Side-chain choices in a minibinder against CutA

How does a binder cover a greasy patch of helix when there are charged groups along its edges? The nonpolar side chains need close-fitting partners, while any charge that loses its water needs something in return. That is the problem posed by this site on the putative divalent ion tolerance protein CutA from Nitrobacteraceae.

Here is the target sequence: MADDVCIVMTTVTTPEQAKALARAVVDARLAACAQTLPISSCYRWEGKVVEDGEQMILFKTRTDQFAVLEVLLLELHPYDTPEIIRLPVDGVGEKYRAWLMGEVG

We start from this 91-residue minibinder: SIFYKVVRLDDPGESEEMKEVARKIIEALQRMGKSRFRYRGGEGREIIVRVVPQPGKPLPVLVVITNAPPEEAFEMLKEALEGVEADEARQ

The predicted pose of the binder on its target:
């Protein structure tokens, strides 16, 4: 069986955007937990290396809910082309997994 | 502000009226080969509904997103159902 827990990562600009999106996702039971980190991004844009401050959000959720989570993110996300990345999880503590699986869906 | 809801047809905690409206929207959109519908009401109100399959599960969910306040959202959803049904009848 593929891992039934995953992490879904996205990035927004402001802490207020991150808080709003995290709350929406958790309230909708599409993730058990959302954790937000301030980040520095470095990337190439129009031939130049640019740097931005952003907010990364990590959602702990069920793999079978990724499609629904992606739809909600696409509808609520402030970016036109948001970063939405699913990270597989091949190990999770048993008590945490049991809680997570009960809070999603 | 934005109101959002995931309507799950197998949720015993969800009202039967909500589930029936969601079921009708899902079925109508599926018959039309569509997964998304936007309804625009008066005064800048709008509602988007998305039919989303769940891999490995028999039933899809309906994702509901609206700028209507929460107490008006169900009425907006019923209006969206009428809109979907009207579009279906024209096909």
């Amino acid at each position: 069986m593929a891992d039934d827990v995953c992490i879904v990562m996205t990035t927004v600009t402001t802490p207020e955007q991150a808080k709003a999106l995290a709350r929406a996702v958790v309230d909708a039971r599409l993730a058990a937990c959302a954790q937000t980190l301030p980040i520095s991004s470095c990337y190439r844009w129009e031939g130049k290396v640019v740097e931005d401050g952003e907010q990364m959000i990590l959602f702990k959720t069920r793999t079978d809910q990724f499609a629904v989570l992606e739809v909600l993110l696409l509808e609520l996300h402030p970016y036109d082309t948001p970063e939405i990345i699913r990270l597989p999880v091949d190990g999770v503590g048993e008590k945490y997994r049991a809680w997570l699986m009960g809070e999603v869906g | 502000s934005i109101f959002y809801k995931v309507v799950r047809l197998d949720d015993p905690g969800e009202s039967e009226e909500m589930k029936e409206v969601a079921r009708k929207i899902i079925e109508a959109l599926q018959r039309m080969g569509k997964s998304r519908f936007r309804y625009r009401g008066g005064e800048g109100r709008e509602i988007i509904v998305r039919v989303v399959p769940q891999p490995g599960k028999p039933l899809p969910v309906l994702v509901v997103i609206t700028n209507a306040p929460p107490e008006e959202a169900f009425e907006m959803l019923k209006e969206a159902l009428e809109g979907v049904e009207a579009d279906e009848a024209r096909q």

Every structure and binding effect described here is computed, and none is measured.

The target offers nonpolar A24, A28, A67, V68, V71, L72 and L76 on helices and L30 on a loop, along with polar Q65 and acidic D64 and E75. The binder faces them with four strands and nearby loops. In each round we compare one substitution with the current lead, the best design up to that point.

Round 1. We begin with I2->A, in a loop at the binder's N-terminus, and predicted affinity is higher. The isoleucine only grazes target L76, and the alanine has no lasting contact. Elsewhere, binder P55 takes over from V52 against target A67, binder I65 reaches target L76, and binder Y4 loses its hydrogen bond and packing with target D27. The benefit may come from this resettling, and we carry A2 forward.

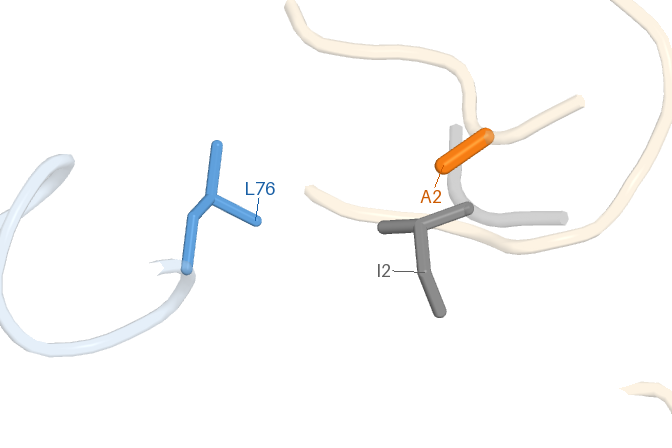
The I2->A substitution near target L76, with the old side chain in gray, the new one in orange and the target in blue. The close-ups each come from a single predicted structure, whose polar contacts are dashed; the text follows the consensus of the predictions, so the two can differ.

Round 2. With R8->Q, in a binder loop, computed binding goes down sharply. The arginine hydrogen-bonds to target Q65 and lies against G105, whereas the glutamine just brushes G105. Binder Q54 also loses its hydrogen bond to target Q65, and binder P55 leaves target A67. Glutamine can donate hydrogen bonds too, so what is missing is probably arginine's reach or charge.

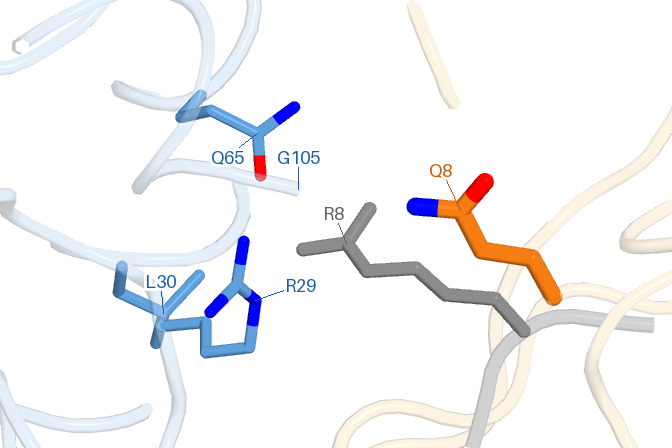
R8->Q, shown with target R29, L30, Q65 and G105.

Round 3. Next is Y4->V, on the first strand, which scores above the current lead. The tyrosine rests on target A24 and L76, while the valine meets A28 and L72 instead. Valine branches at its beta carbon, a shape that suits strands, and it seems to sit more comfortably against these helical residues. The current lead now has A2 and V4.

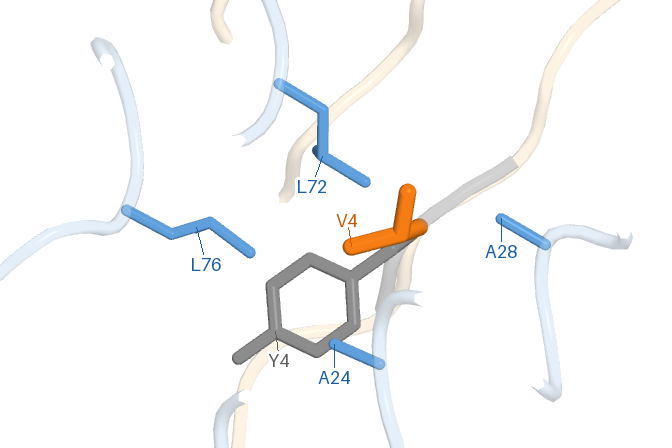
Y4->V among target A24, A28, L72 and L76.

Round 4. Predicted affinity increases with V63->L, on the fourth strand. In the current lead the valine only skims target V68 and L72, but leucine, one carbon larger, packs against V71 and L72. Better filling of this nonpolar space apparently outweighs two losses, the hydrogen bond from binder Q54 to target Q65 and the contact of binder I65 with target L76. We keep L63 alongside A2 and V4.

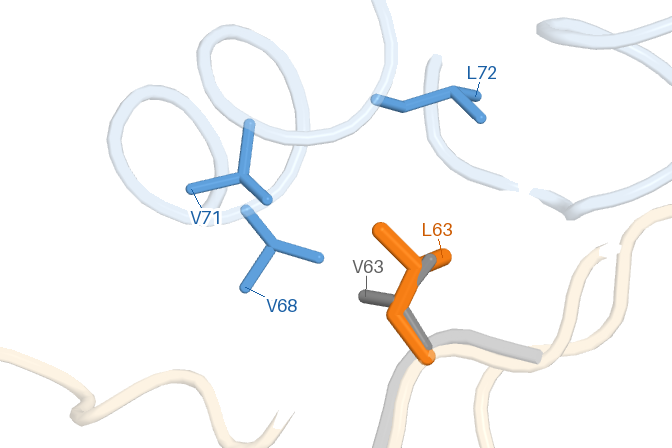
V63->L facing target V68, V71 and L72.

Round 5. On the second strand, R36->N ranks far lower. The arginine forms a salt bridge with target E75, and the short, neutral asparagine holds no steady contact with the target. Binder R50 also stops packing against E75. The likely cost is leaving that carboxylate with one less positive partner.

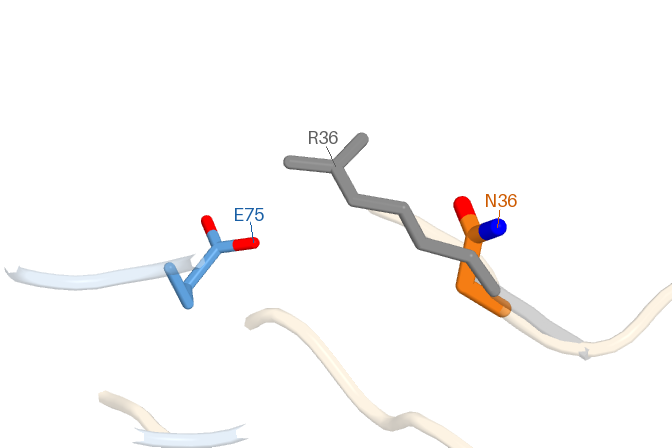
R36->N beside target E75.

Round 6. V52->F, on the third strand, scores far below the current lead. The valine sits against target V68 and V71, but with phenylalanine the complex cannot be modelled reliably, so we have no new contacts to read. One plausible inference is that the ring is too large for the space.

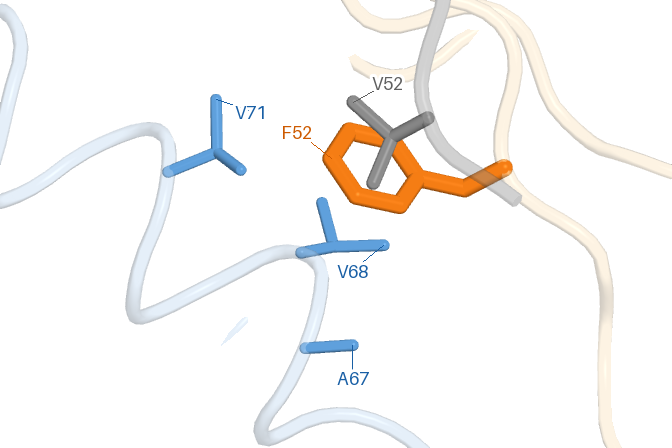
V52->F with target A67, V68 and V71.

Round 7. We return to the first strand with V4->M, and predicted affinity is much lower. Methionine keeps the valine's contacts with target A28 and L72 and adds A24 and L76, while binder I65 shifts from target L72 to L76. Notice that touching more residues need not help. The flexible chain may suit the strand less well and disturb its neighbour's packing.

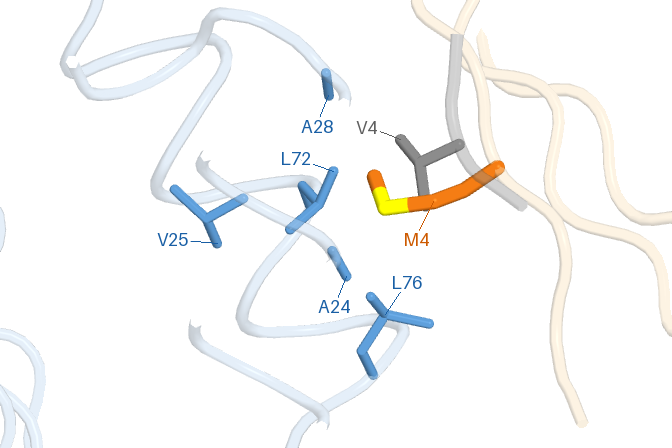
V4->M among target A24, V25, A28, L72 and L76.

Round 8. L63->I leaves computed binding about where it was. Like leucine, isoleucine covers target V71 and L72 from the fourth strand, and it also reaches V68. Among other shifts, binder Q54 regains its hydrogen bond to target Q65 and binder R50 loses its packing against target E75. Either isomer appears to fill the space adequately, and L63 stays.

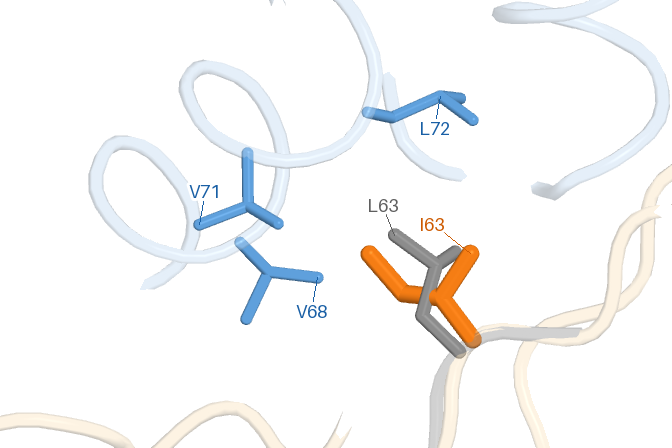
L63->I opposite target V68, V71 and L72.

Round 9. With V4->L, predicted affinity decreases steeply. Leucine adds target A24 to the valine's A28 and L72, and binder I65 again trades target L72 for L76. A regained hydrogen bond between binder Q54 and target Q65 does not make up the difference. Tyrosine, methionine and leucine have now each trailed valine, which suggests a preference for a compact, beta-branched residue here.

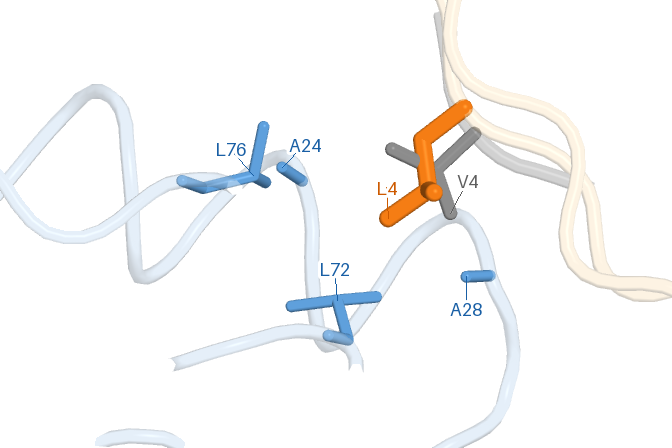
V4->L with target A24, A28, L72 and L76.

Round 10. Further along the first strand, V6->A ranks about level with the current lead. The valine touches target L30 and V68, while alanine makes only a glancing contact with A28. Meanwhile binder L63 picks up target V68 and binder Q54 hydrogen-bonds to target Q65, which may compensate. We retain V6.

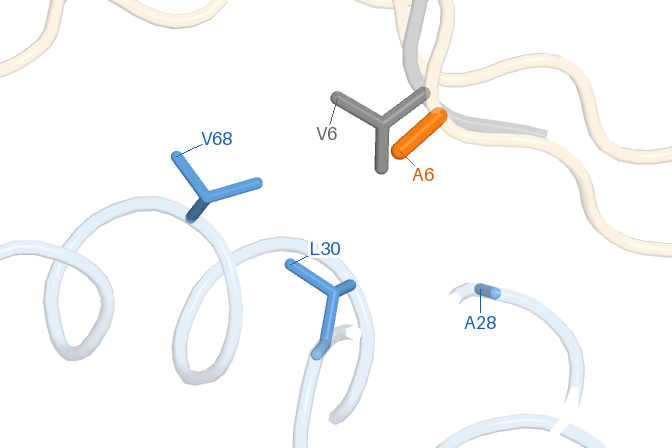
V6->A near target A28, L30 and V68.

Round 11. Predicted affinity is essentially unchanged by P53->D, in the loop after the third strand. Proline and aspartate both lie just at the edge of contact with target A67, and no other contacts change. The position seems peripheral enough to accept a charge, and the current lead keeps P53.

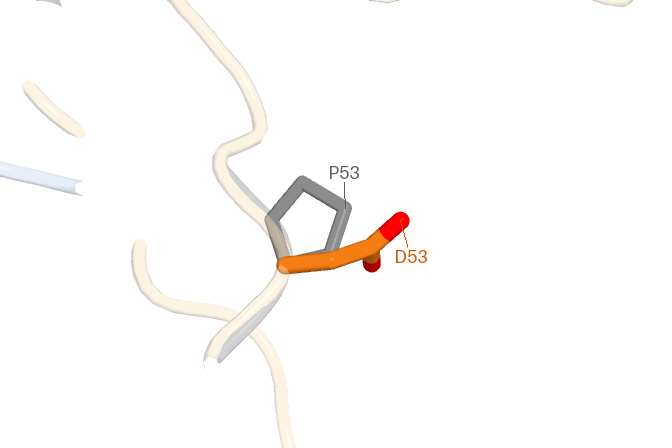
P53->D, with no target residue close enough to be drawn.

Round 12. I48->V, on the third strand, scores about the same as the current lead. Both side chains merely brush target E75, so the methyl group that is removed probably contributes little to the interface. I48 remains.

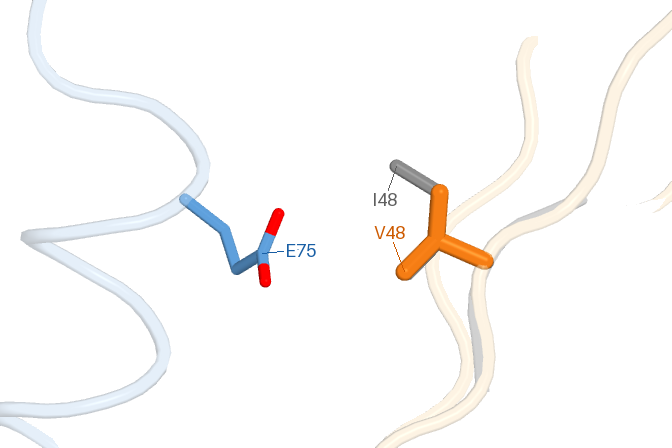
I48->V next to target E75.

Round 13. Computed binding goes down with V61->L, on the fourth strand. Both residues pack against target V68, but with leucine, binder P55 comes off target A67 and binder K57 loses its salt bridge to target D64. The longer side chain may be nudging the adjacent loop away from the helix.

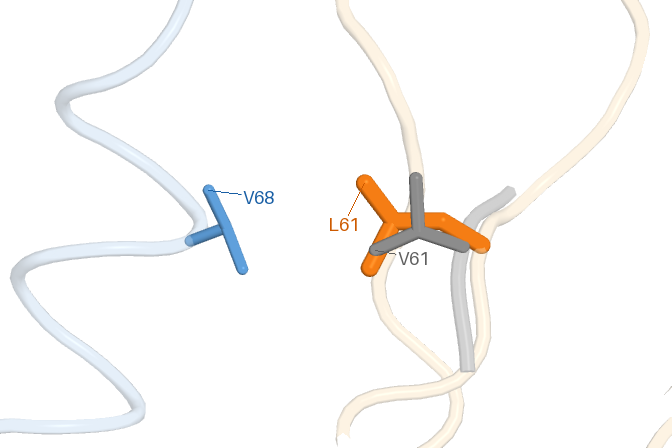
V61->L against target V68.

Round 14. In that loop, K57->L makes little difference to predicted affinity. The lysine's salt bridge with target D64 gives way to leucine packing against the same residue, and binder Q54 gains a hydrogen bond to target Q65. This charge pair looks replaceable, perhaps because the new contacts offset it. We continue with K57.

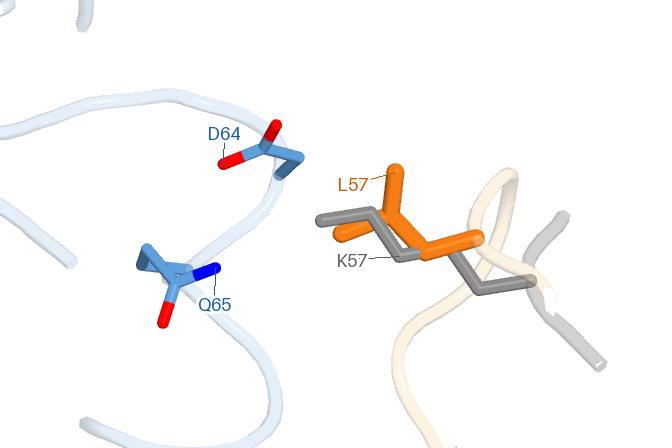
K57->L with target D64 and Q65.

Round 15. L63->Y ranks far lower than the current lead. Leucine fits against target V71 and L72, whereas the tyrosine variant has no trustworthy placement on the target. A bulky ring with a polar hydroxyl presumably fits poorly in a space that leucine and isoleucine fill about equally well.

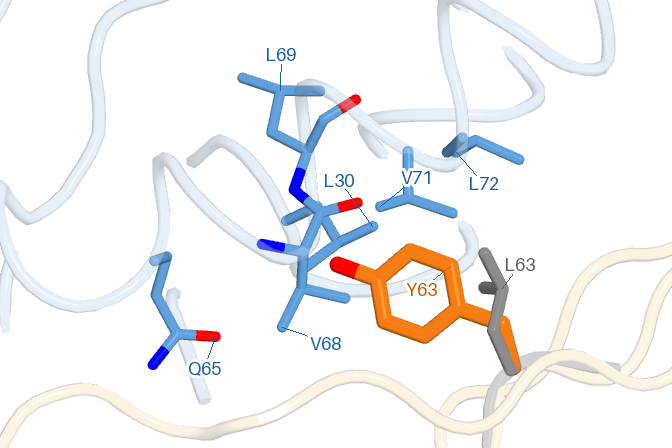
L63->Y laid onto the earlier design's pose, with target L30, Q65, V68, L69, V71 and L72.

Round 16. Predicted affinity is lower with V6->N. The asparagine keeps target L30 and exchanges V68 for A28. Binder L63 picks up V68, as it does with alanine here, but this time binder R8 loses its hydrogen bond to target Q65. Since alanine is tolerated, the cost probably comes from placing an amide among nonpolar groups, from the lost bond, or from both.

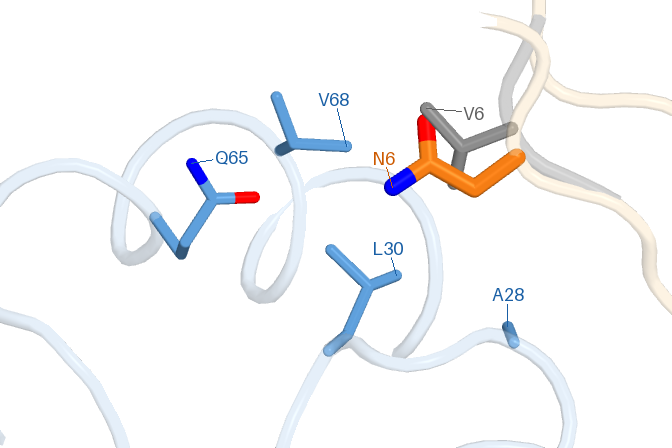
V6->N among target A28, L30, Q65 and V68.

Round 17. Back on the second strand, R36->Y sends computed binding far down. The salt bridge to target E75 disappears, tyrosine finds no stable partner, and binder R50 no longer packs against E75. A large polar side chain seems no better than asparagine at standing in for the charge.

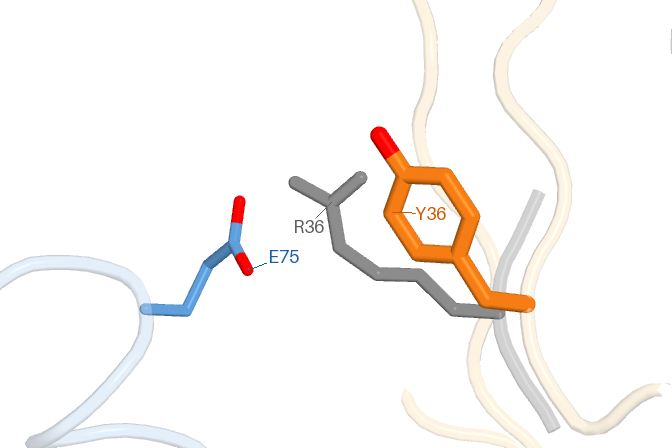
R36->Y near target E75.

Round 18. At the same position, R36->H scores below the current lead. Histidine also gives up the salt bridge without forming a lasting contact, and binder R50 again loses its packing against target E75. It is shorter than arginine and mostly neutral, which fits the pattern. The contacts do not explain why it costs less than asparagine or tyrosine.

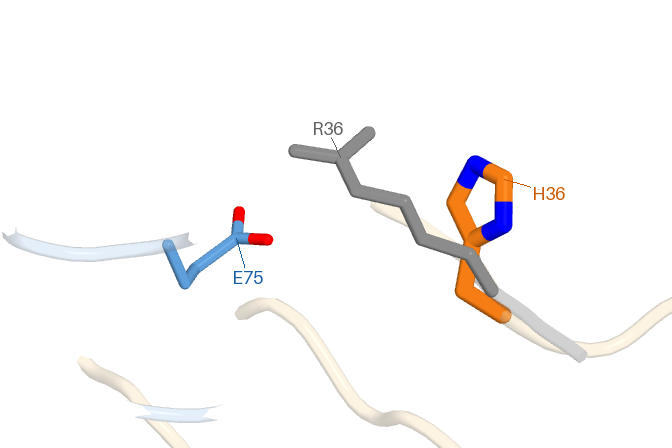
R36->H alongside target E75.

Round 19. With I48->H, on the third strand, predicted affinity decreases. Isoleucine hardly reaches target E75, while histidine hydrogen-bonds to it, and binder R50 loses its packing there. The new bond may not repay the cost of stripping water from histidine and crowding a glutamate that already has two arginine partners.

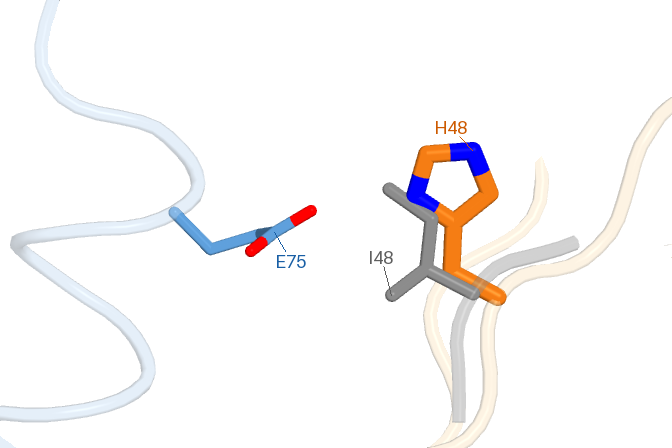
I48->H with target E75.

The best design overall is the one from round 4, which combines I2->A, Y4->V and V63->L. It ranks far higher than the start, and its interface is predicted with confidence.

Its sequence is: SAFVKVVRLDDPGESEEMKEVARKIIEALQRMGKSRFRYRGGEGREIIVRVVPQPGKPLPVLLVITNAPPEEAFEMLKEALEGVEADEARQ

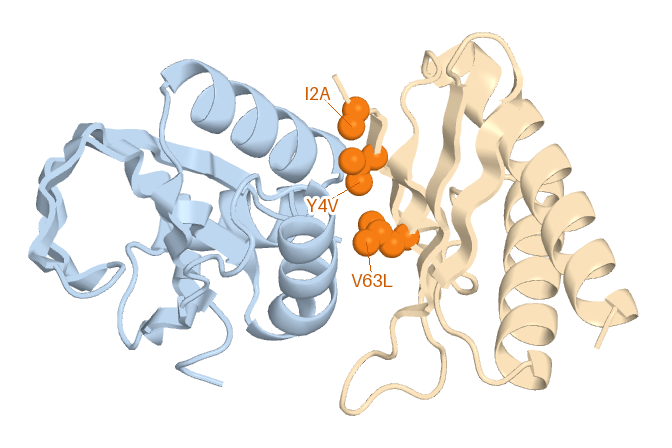
The whole final complex, with the target in pale blue, the binder in pale orange and the side chains that differ from the start as orange spheres.

So what does this target want from a binder? The predictions favor a centre of closely sized aliphatic side chains. That means valine at binder position 4 against target A28 and L72, leucine or isoleucine at 63 against target V71 and L72, and valines at 52 and 61 over target V68. Binder I65 also covers target L72, though it is never varied. Valine or alanine serves at position 6, and alanine is preferred to isoleucine at 2.

Around that centre, the predictions favor arginine at binder position 8, reaching target Q65 and G105, and arginine at 36, joining binder R50 in salt bridges to target E75. There is more freedom at binder positions 53 and 57, and position 48 accepts valine as well as isoleucine.

What the predictions argue against is an aromatic ring at binder position 52 or 63, a longer side chain at 4 or 61, asparagine at 6, histidine at 48, and the loss of R8 or R36. At this site, an added contact seems to be worth having only when the side chain that makes it fits among its neighbours.